Shaping a small helical binder for the toxin RelE

An arginine stands out on one helix of the addiction module toxin RelE from Candidatus Synechococcus spongiarum. Like any arginine, it offers two kinds of chemistry: a hydrocarbon stem and a positively charged tip. RelE is our target, and its partner is a 71-residue minibinder.

The target sequence: MATGRRLEHSGEFERALQSFAKKDRRLREQVGKVLELRLQQGPGNDPKLQRVEGCPVFKTRIPAQGRGKRGGARVIYYCDHERLLPLFIYIKSKKENTNREDIGQIRNALQAAGLWPE

The starting binder: MSIETDLFLIRMAASDGDSDEILSILKRAKDENKDPDVKRFLKRGIRQYKESGNADLAIEILKILKKKFLQ

Predicted complex (target, then binder):
């Protein structure tokens, strides 16, 4: 009962994760393991995302099952003392970094959750 | 693995229709928990899930667990 932080849901994140998991059947479990760690410990040394109006949004790496340690997914998530909200997921080999369209999706998810500053 | 993360994972497995993953999540939750009342509840829930194949039942099992043991 000690954490106080909740794992919240974003439909866009869940749909994207489901799509990627079709090609990597262990991806959901690996995402779950990393999110569990961040739920308990917070963002640690994960880089903070820019251009999100100072929201505590971070990026973490998810290892790719069966692809060695070079490839994998990236998860963008919001984390404060009250909640952990996964926002966006992408595959490193298909995308170098988040683009403007991705930032728009992140903003929309934060707005829907009431977390985007007015 | 916390109940929060198990709920996230089981909702995803249910959405995909992945009966084997749903069962794996429930069994892991049972095996990892040391409270015999929780183990008995989950053992009964697993039996019910196996009989019905109902993914919504599996999600509800974990929701009830959260309410009973997390206040």
């Amino acid at each position: 009962m000690a954490t106080g932080r909740r794992l919240e849901h974003s439909g866009e994140f869940e749909r994207a994760l489901q799509s990627f998991a079709k090609k990597d059947r262990r991806l959901r479990e690996q995402v779950g393991k990393v999110l569990e760690l961040r739920l308990q410990q917070g963002p640690g040394n994960d880089p903070k995302l820019q251009r999100v109006e100072g929201c505590p949004v971070f990026k973490t790496r998810i290892p790719a099952q069966g692809r060695g340690k070079r490839g994998g997914a990236r998860v963008i998530y919001y984390c404060d003392h009250e909640r952990l909200l996964p926002l966006f997921i992408y595959i490193k080999s298909k995308k170098e970094n988040t683009n403007r369209e991705d930032i728009g999706q992140i903003r929309n998810a934060l707005q829907a959750a009431g977390l985007w500053p007015e | 693995m916390s109940i929060e993360t198990d709920l996230f994972l089981i909702r995803m497995a249910a959405s995909d229709g992945d009966s084997d993953e749903i069962l794996s999540i429930l069994k892991r939750a049972k095996d990892e928990n040391k409270d015999p009342d929780v183990k008995r509840f989950l053992k009964r829930g697993i039996r019910q899930y196996k009989e019905s194949g109902n993914a919504d039942l599996a999600i509800e099992i974990l929701k009830i667990l959260k309410k009973k043991f997390l206040q």

Every structure and binding outcome here is a computational prediction, and none comes from an assay. Each mutant carries one mutation in the binder and is compared with the parent sequence, meaning the best design so far. At the outset, the binder cannot be placed on the target with confidence.

In the first mutant, leucine 9 to glutamate lowers predicted binding. A charge replaces a hydrophobic side chain in the binder's first helix, but neither version docks reliably, so contacts cannot explain the loss.

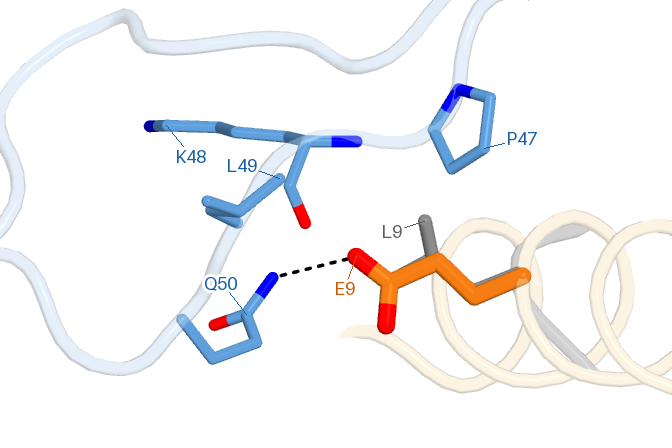
Leucine 9 to glutamate, with the old binder laid onto the new pose, the old side chain gray, the new one orange, and target Pro47, Lys48, Leu49 and Gln50 blue. These views use one predicted model apiece and draw its polar contacts as dashes; the text follows the consensus of the predictions, so the two can differ.

If alanine 13 were changed to glutamate, one turn along that helix, binding would probably suffer. Again there is no dependable pose to interpret.

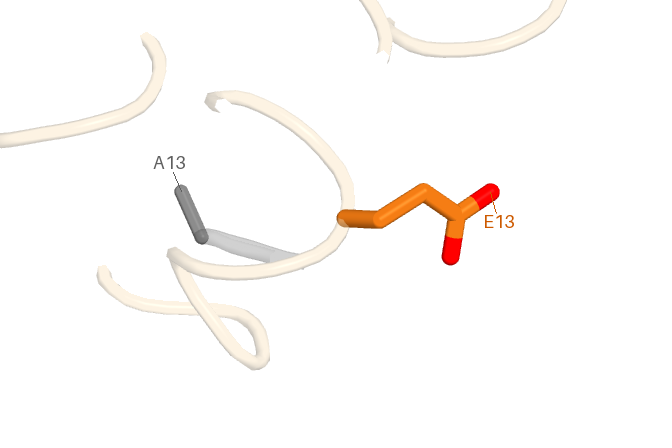
Alanine 13 to glutamate, with the old binder laid onto the new pose and no target residue near enough to draw.

Glutamate 21 to lysine, in the binder's second helix, is expected to weaken binding. Reversing the charge leaves the placement uncertain.

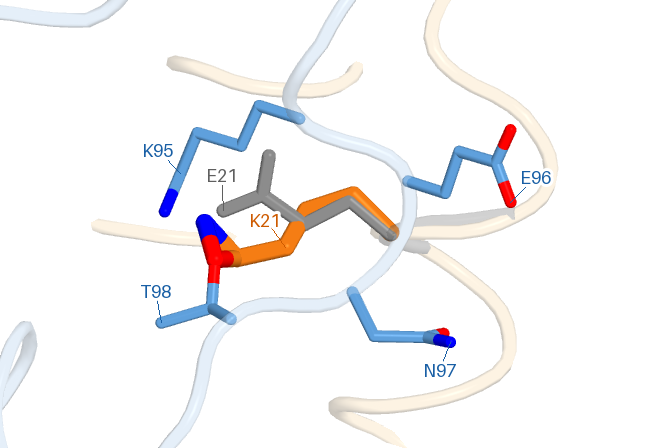
Glutamate 21 to lysine, with the old binder overlaid on the new pose beside target Lys95, Glu96, Asn97 and Thr98.

Set against the parent sequence, the phenylalanine 8 to isoleucine mutant is predicted to be inferior. The first helix trades an aromatic ring for a smaller, branched group, still without a settled position on the target.

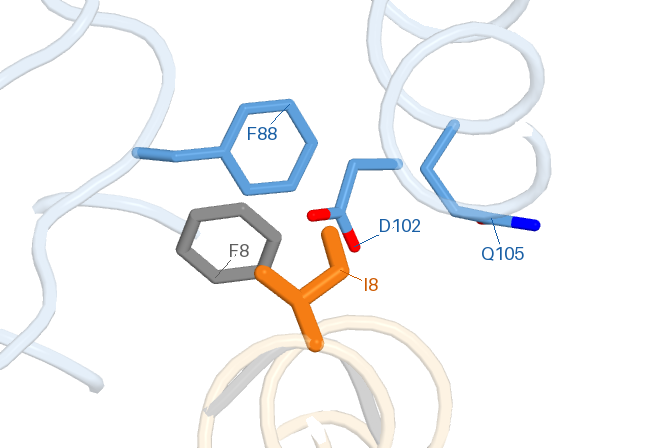
Phenylalanine 8 to isoleucine, with the old binder overlaid on the new pose beside target Phe88, Asp102 and Gln105.

Computed affinity following glutamate 21 to aspartate turns out lower. The side chain keeps its charge and loses a carbon, and no trustworthy contacts show why that matters. The starting design remains the parent sequence.

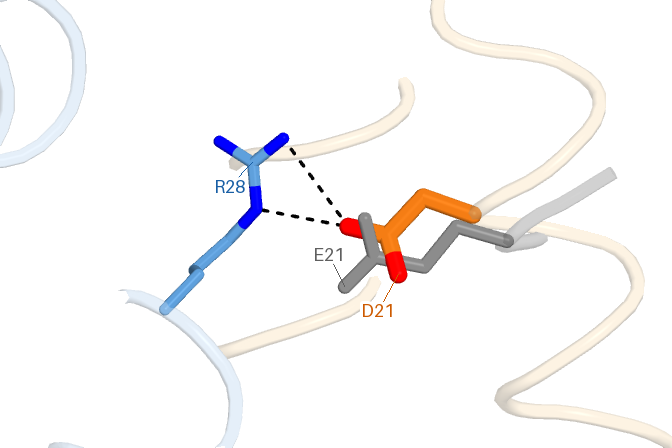
Glutamate 21 to aspartate, with target Arg28.

Here threonine 5 to isoleucine greatly raises predicted binding. The binder now has a well-defined pose, with Ile5, on its first helix, nestled against target Gly32, Leu35, Glu36 and Leu39. Two leucines and the space beside a glycine make a largely nonpolar patch, which plausibly suits isoleucine better than threonine and its hydroxyl. This mutant becomes the parent sequence.

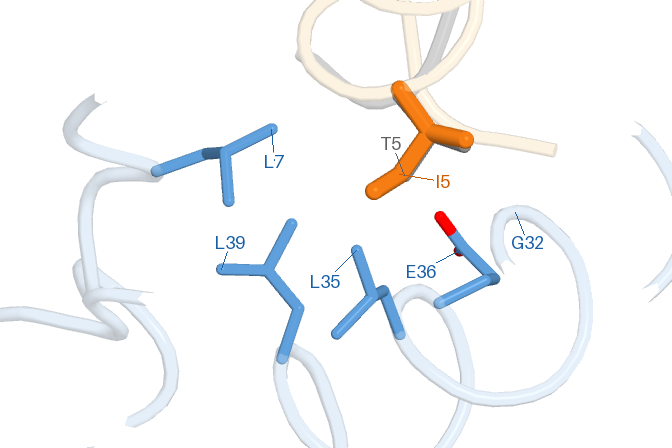
Threonine 5 to isoleucine, with target Leu7, Gly32, Leu35, Glu36 and Leu39.

If alanine 13 were changed to arginine, binding would probably be badly compromised. Binder Ala13 just grazes target Arg28, the arginine we began with, and the mutant loses its reliable pose. Crowding is a likely cause, perhaps compounded by repulsion between positive charges.

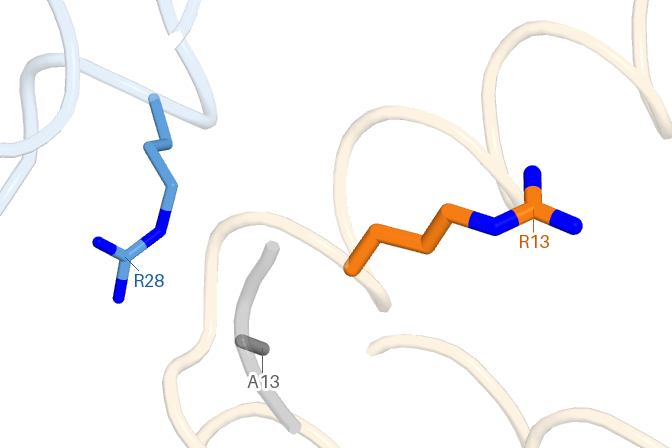
Alanine 13 to arginine, laid onto the parent's pose beside target Arg28.

Alanine 13 to valine is expected to weaken binding sharply. The light touch on target Arg28 again gives way to an uncertain placement. Valine is neutral, so its bulk or its poor fit in helices may be responsible.

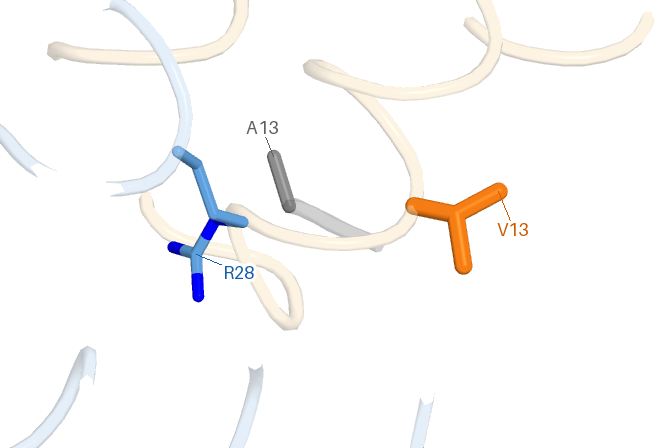
Alanine 13 to valine, laid onto the parent's pose beside target Arg28.

Compared with the parent sequence, the serine 2 to aspartate mutant is far inferior in modelled binding. Ser2, in the binder's opening loop, hydrogen bonds to target Glu36 through both backbone and side chain, whereas the mutant has no convincing pose. Aspartate cannot stand in for the hydroxyl as a donor, and it probably repels the glutamate.

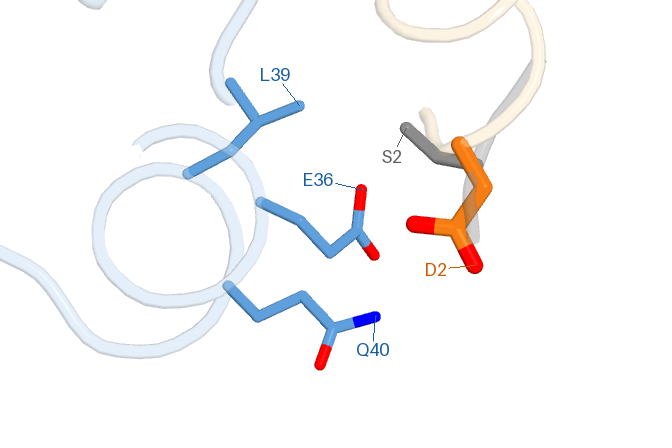
Serine 2 to aspartate, laid onto the parent's pose beside target Glu36, Leu39 and Gln40.

Predicted affinity after aspartate 6 to asparagine is about unchanged. Neither side chain keeps a steady contact with the target, which may explain why this first-helix charge is dispensable. Binder Met1 slips off target Gly32, and binder Phe8 off target His9, at no evident cost. The mutation is not kept.

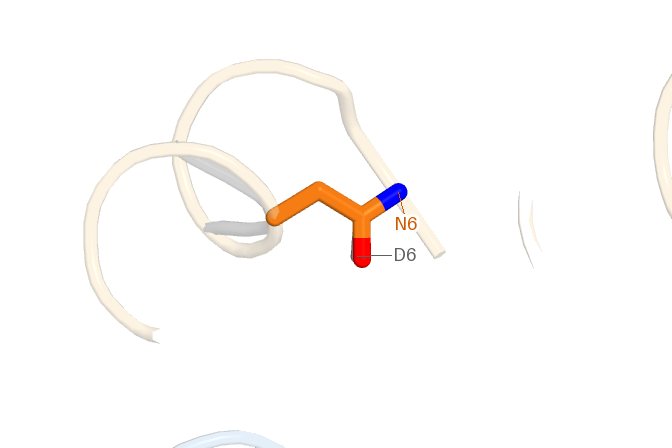
Aspartate 6 to asparagine, with no target residue near enough to draw.

Here alanine 13 to serine steeply lowers computed binding. Alanine brushes target Arg28, while serine leaves the docking in doubt. That slight contact hardly explains so large an effect from one hydroxyl, though tight space or a less stable helix could contribute.

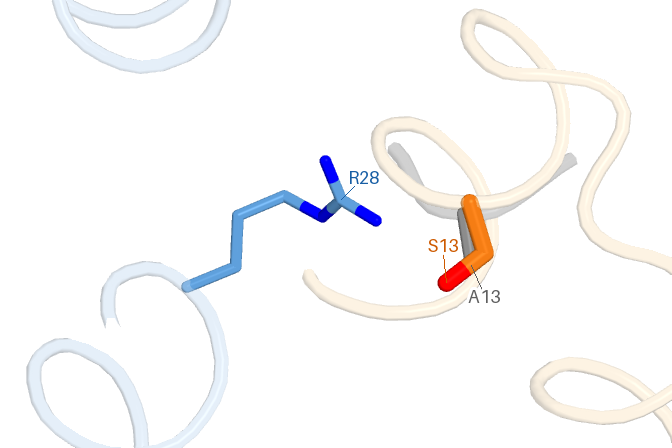
Alanine 13 to serine, with target Arg28.

If glutamate 4 were changed to glutamine, binding would probably improve. Glu4, early in the binder's first helix, only skims target Leu7 and Leu39. Gln4 hydrogen bonds to the backbone of Arg5 and Leu7 in a target loop, and rests against that loop's Arg6 and Leu7. An amide can donate as well as accept hydrogen bonds, which likely makes it the better partner for exposed backbone. Gln4 joins Ile5 in the parent sequence.

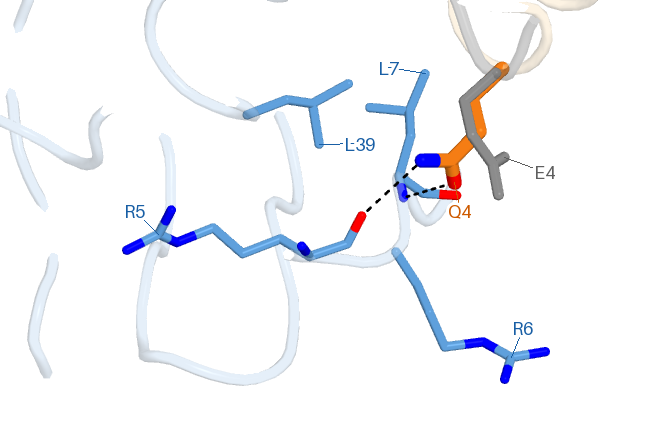
Glutamate 4 to glutamine, with target Arg5, Arg6, Leu7 and Leu39.

Glutamine 4 to lysine is expected to weaken binding severely. Glutamine's hold on the target loop is replaced by no clear pose at all. Lysine's charged tip cannot accept a hydrogen bond, and it may be unwelcome near target Arg5 and Arg6.

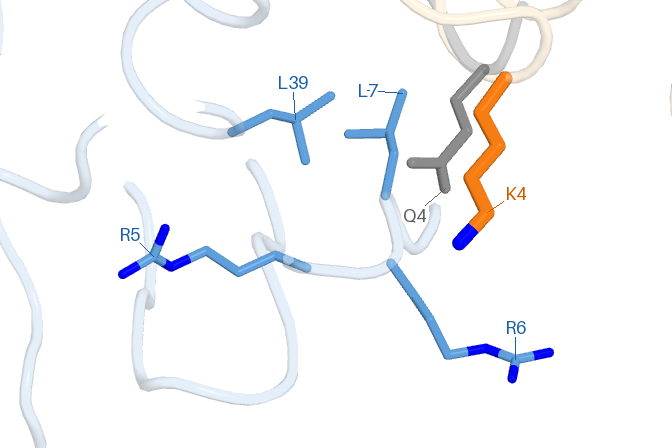
Glutamine 4 to lysine, laid onto the parent's pose beside target Arg5, Arg6, Leu7 and Leu39.

Against the parent sequence, the methionine 12 to histidine mutant is predicted to bind far worse. Met12, on the binder's first helix, lies across target Glu14, Leu17, Gln18 and Arg28, with a backbone hydrogen bond to Gln18. The mutant cannot be placed reliably. A rigid, polar ring presumably fails to follow this surface as flexible methionine does.

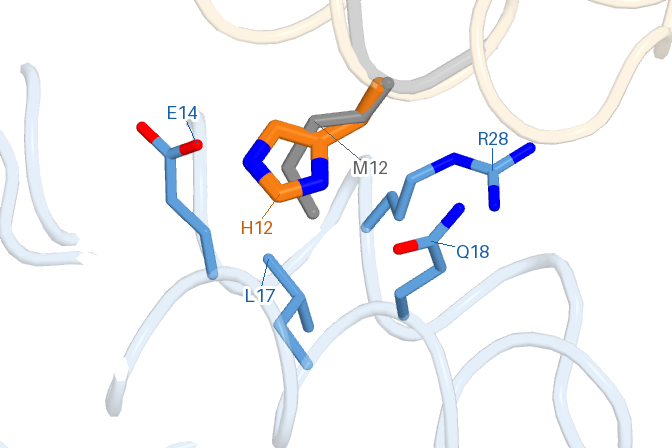
Methionine 12 to histidine, with target Glu14, Leu17, Gln18 and Arg28.

Modelled affinity following phenylalanine 8 to tyrosine turns out much lower. Binder Phe8 sits among target Leu7, Phe13, Glu14, Leu17 and Leu35. Tyrosine keeps Leu7 and Glu14 and picks up target His9, but loses Phe13, Leu17 and Leu35, suggesting that this greasy pocket does not accommodate its hydroxyl. Elsewhere, binder Asp16 gains contact with target Gln18, and binder Gln4 loses its packing against target Arg6.

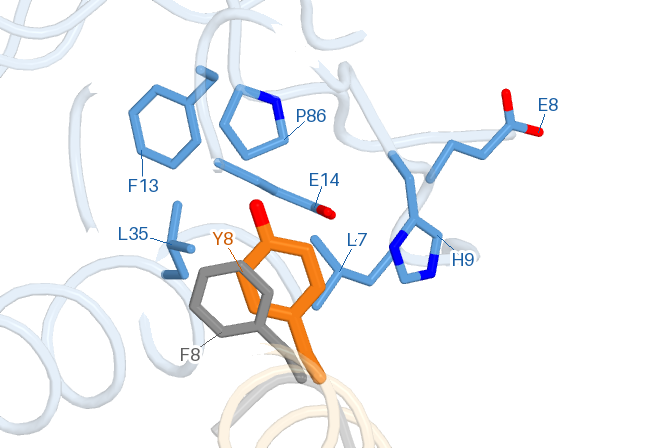
Phenylalanine 8 to tyrosine, with target residues including Leu7, His9, Phe13, Glu14 and Leu35.

Here aspartate 16 to alanine greatly raises predicted binding. Asp16, late in the binder's first helix, forms a salt bridge with target Arg28, whereas Ala16 only brushes target Gln18 and Arg28. Binder Phe8 regains target His9, and binder Met12 leaves Arg28. These contacts do not readily explain the gain. Alanine may steady the helix or ease the crowding of negative charge near binder Asp18 and Glu21. The mutation is kept.

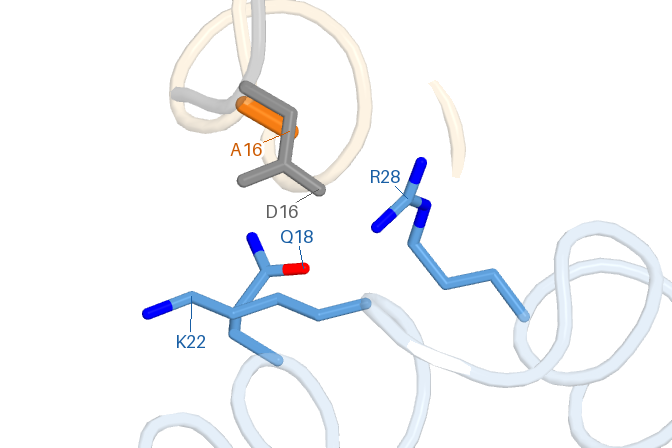
Aspartate 16 to alanine, with target Gln18, Lys22 and Arg28.

The best design overall combines threonine 5 to isoleucine, glutamate 4 to glutamine and aspartate 16 to alanine. It has a confidently modelled interface and is predicted to bind far better than the start.

Its sequence: MSIQIDLFLIRMAASAGDSDEILSILKRAKDENKDPDVKRFLKRGIRQYKESGNADLAIEILKILKKKFLQ

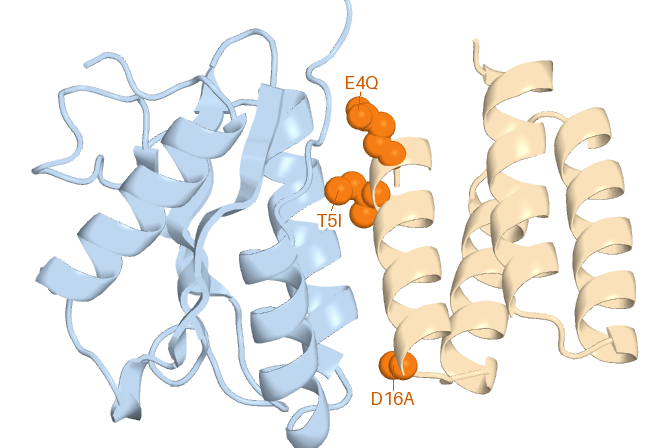
The whole final complex, with the target pale blue, the binder pale orange and the side chains that differ from the start as orange spheres.

For this target, the predictions favor a hydrophobic stripe along the binder's first helix. Ile5 covers the patch around target Leu35 and Leu39, Phe8 reaches target Phe13 and Leu17, Leu9 meets target Arg28 and Gly32, and flexible Met12 spans target Glu14, Leu17 and Gln18. More polar alternatives fare worse at all four positions, although position 9 is tested only before a clear pose emerges.

At one end of the stripe, the predictions favor neutral hydrogen-bonding groups: binder Ser2 for target Glu36, and binder Gln4 for the target's loop backbone. The charged residues tried there are best avoided. Charge has a place elsewhere, with binder Arg11 pairing with target Glu14, and binder Asp18 and Glu21 with target Arg28. Yet at binder positions 13 and 16, right beside that arginine, small alanine is preferred to every alternative tried, even at the price of a salt bridge.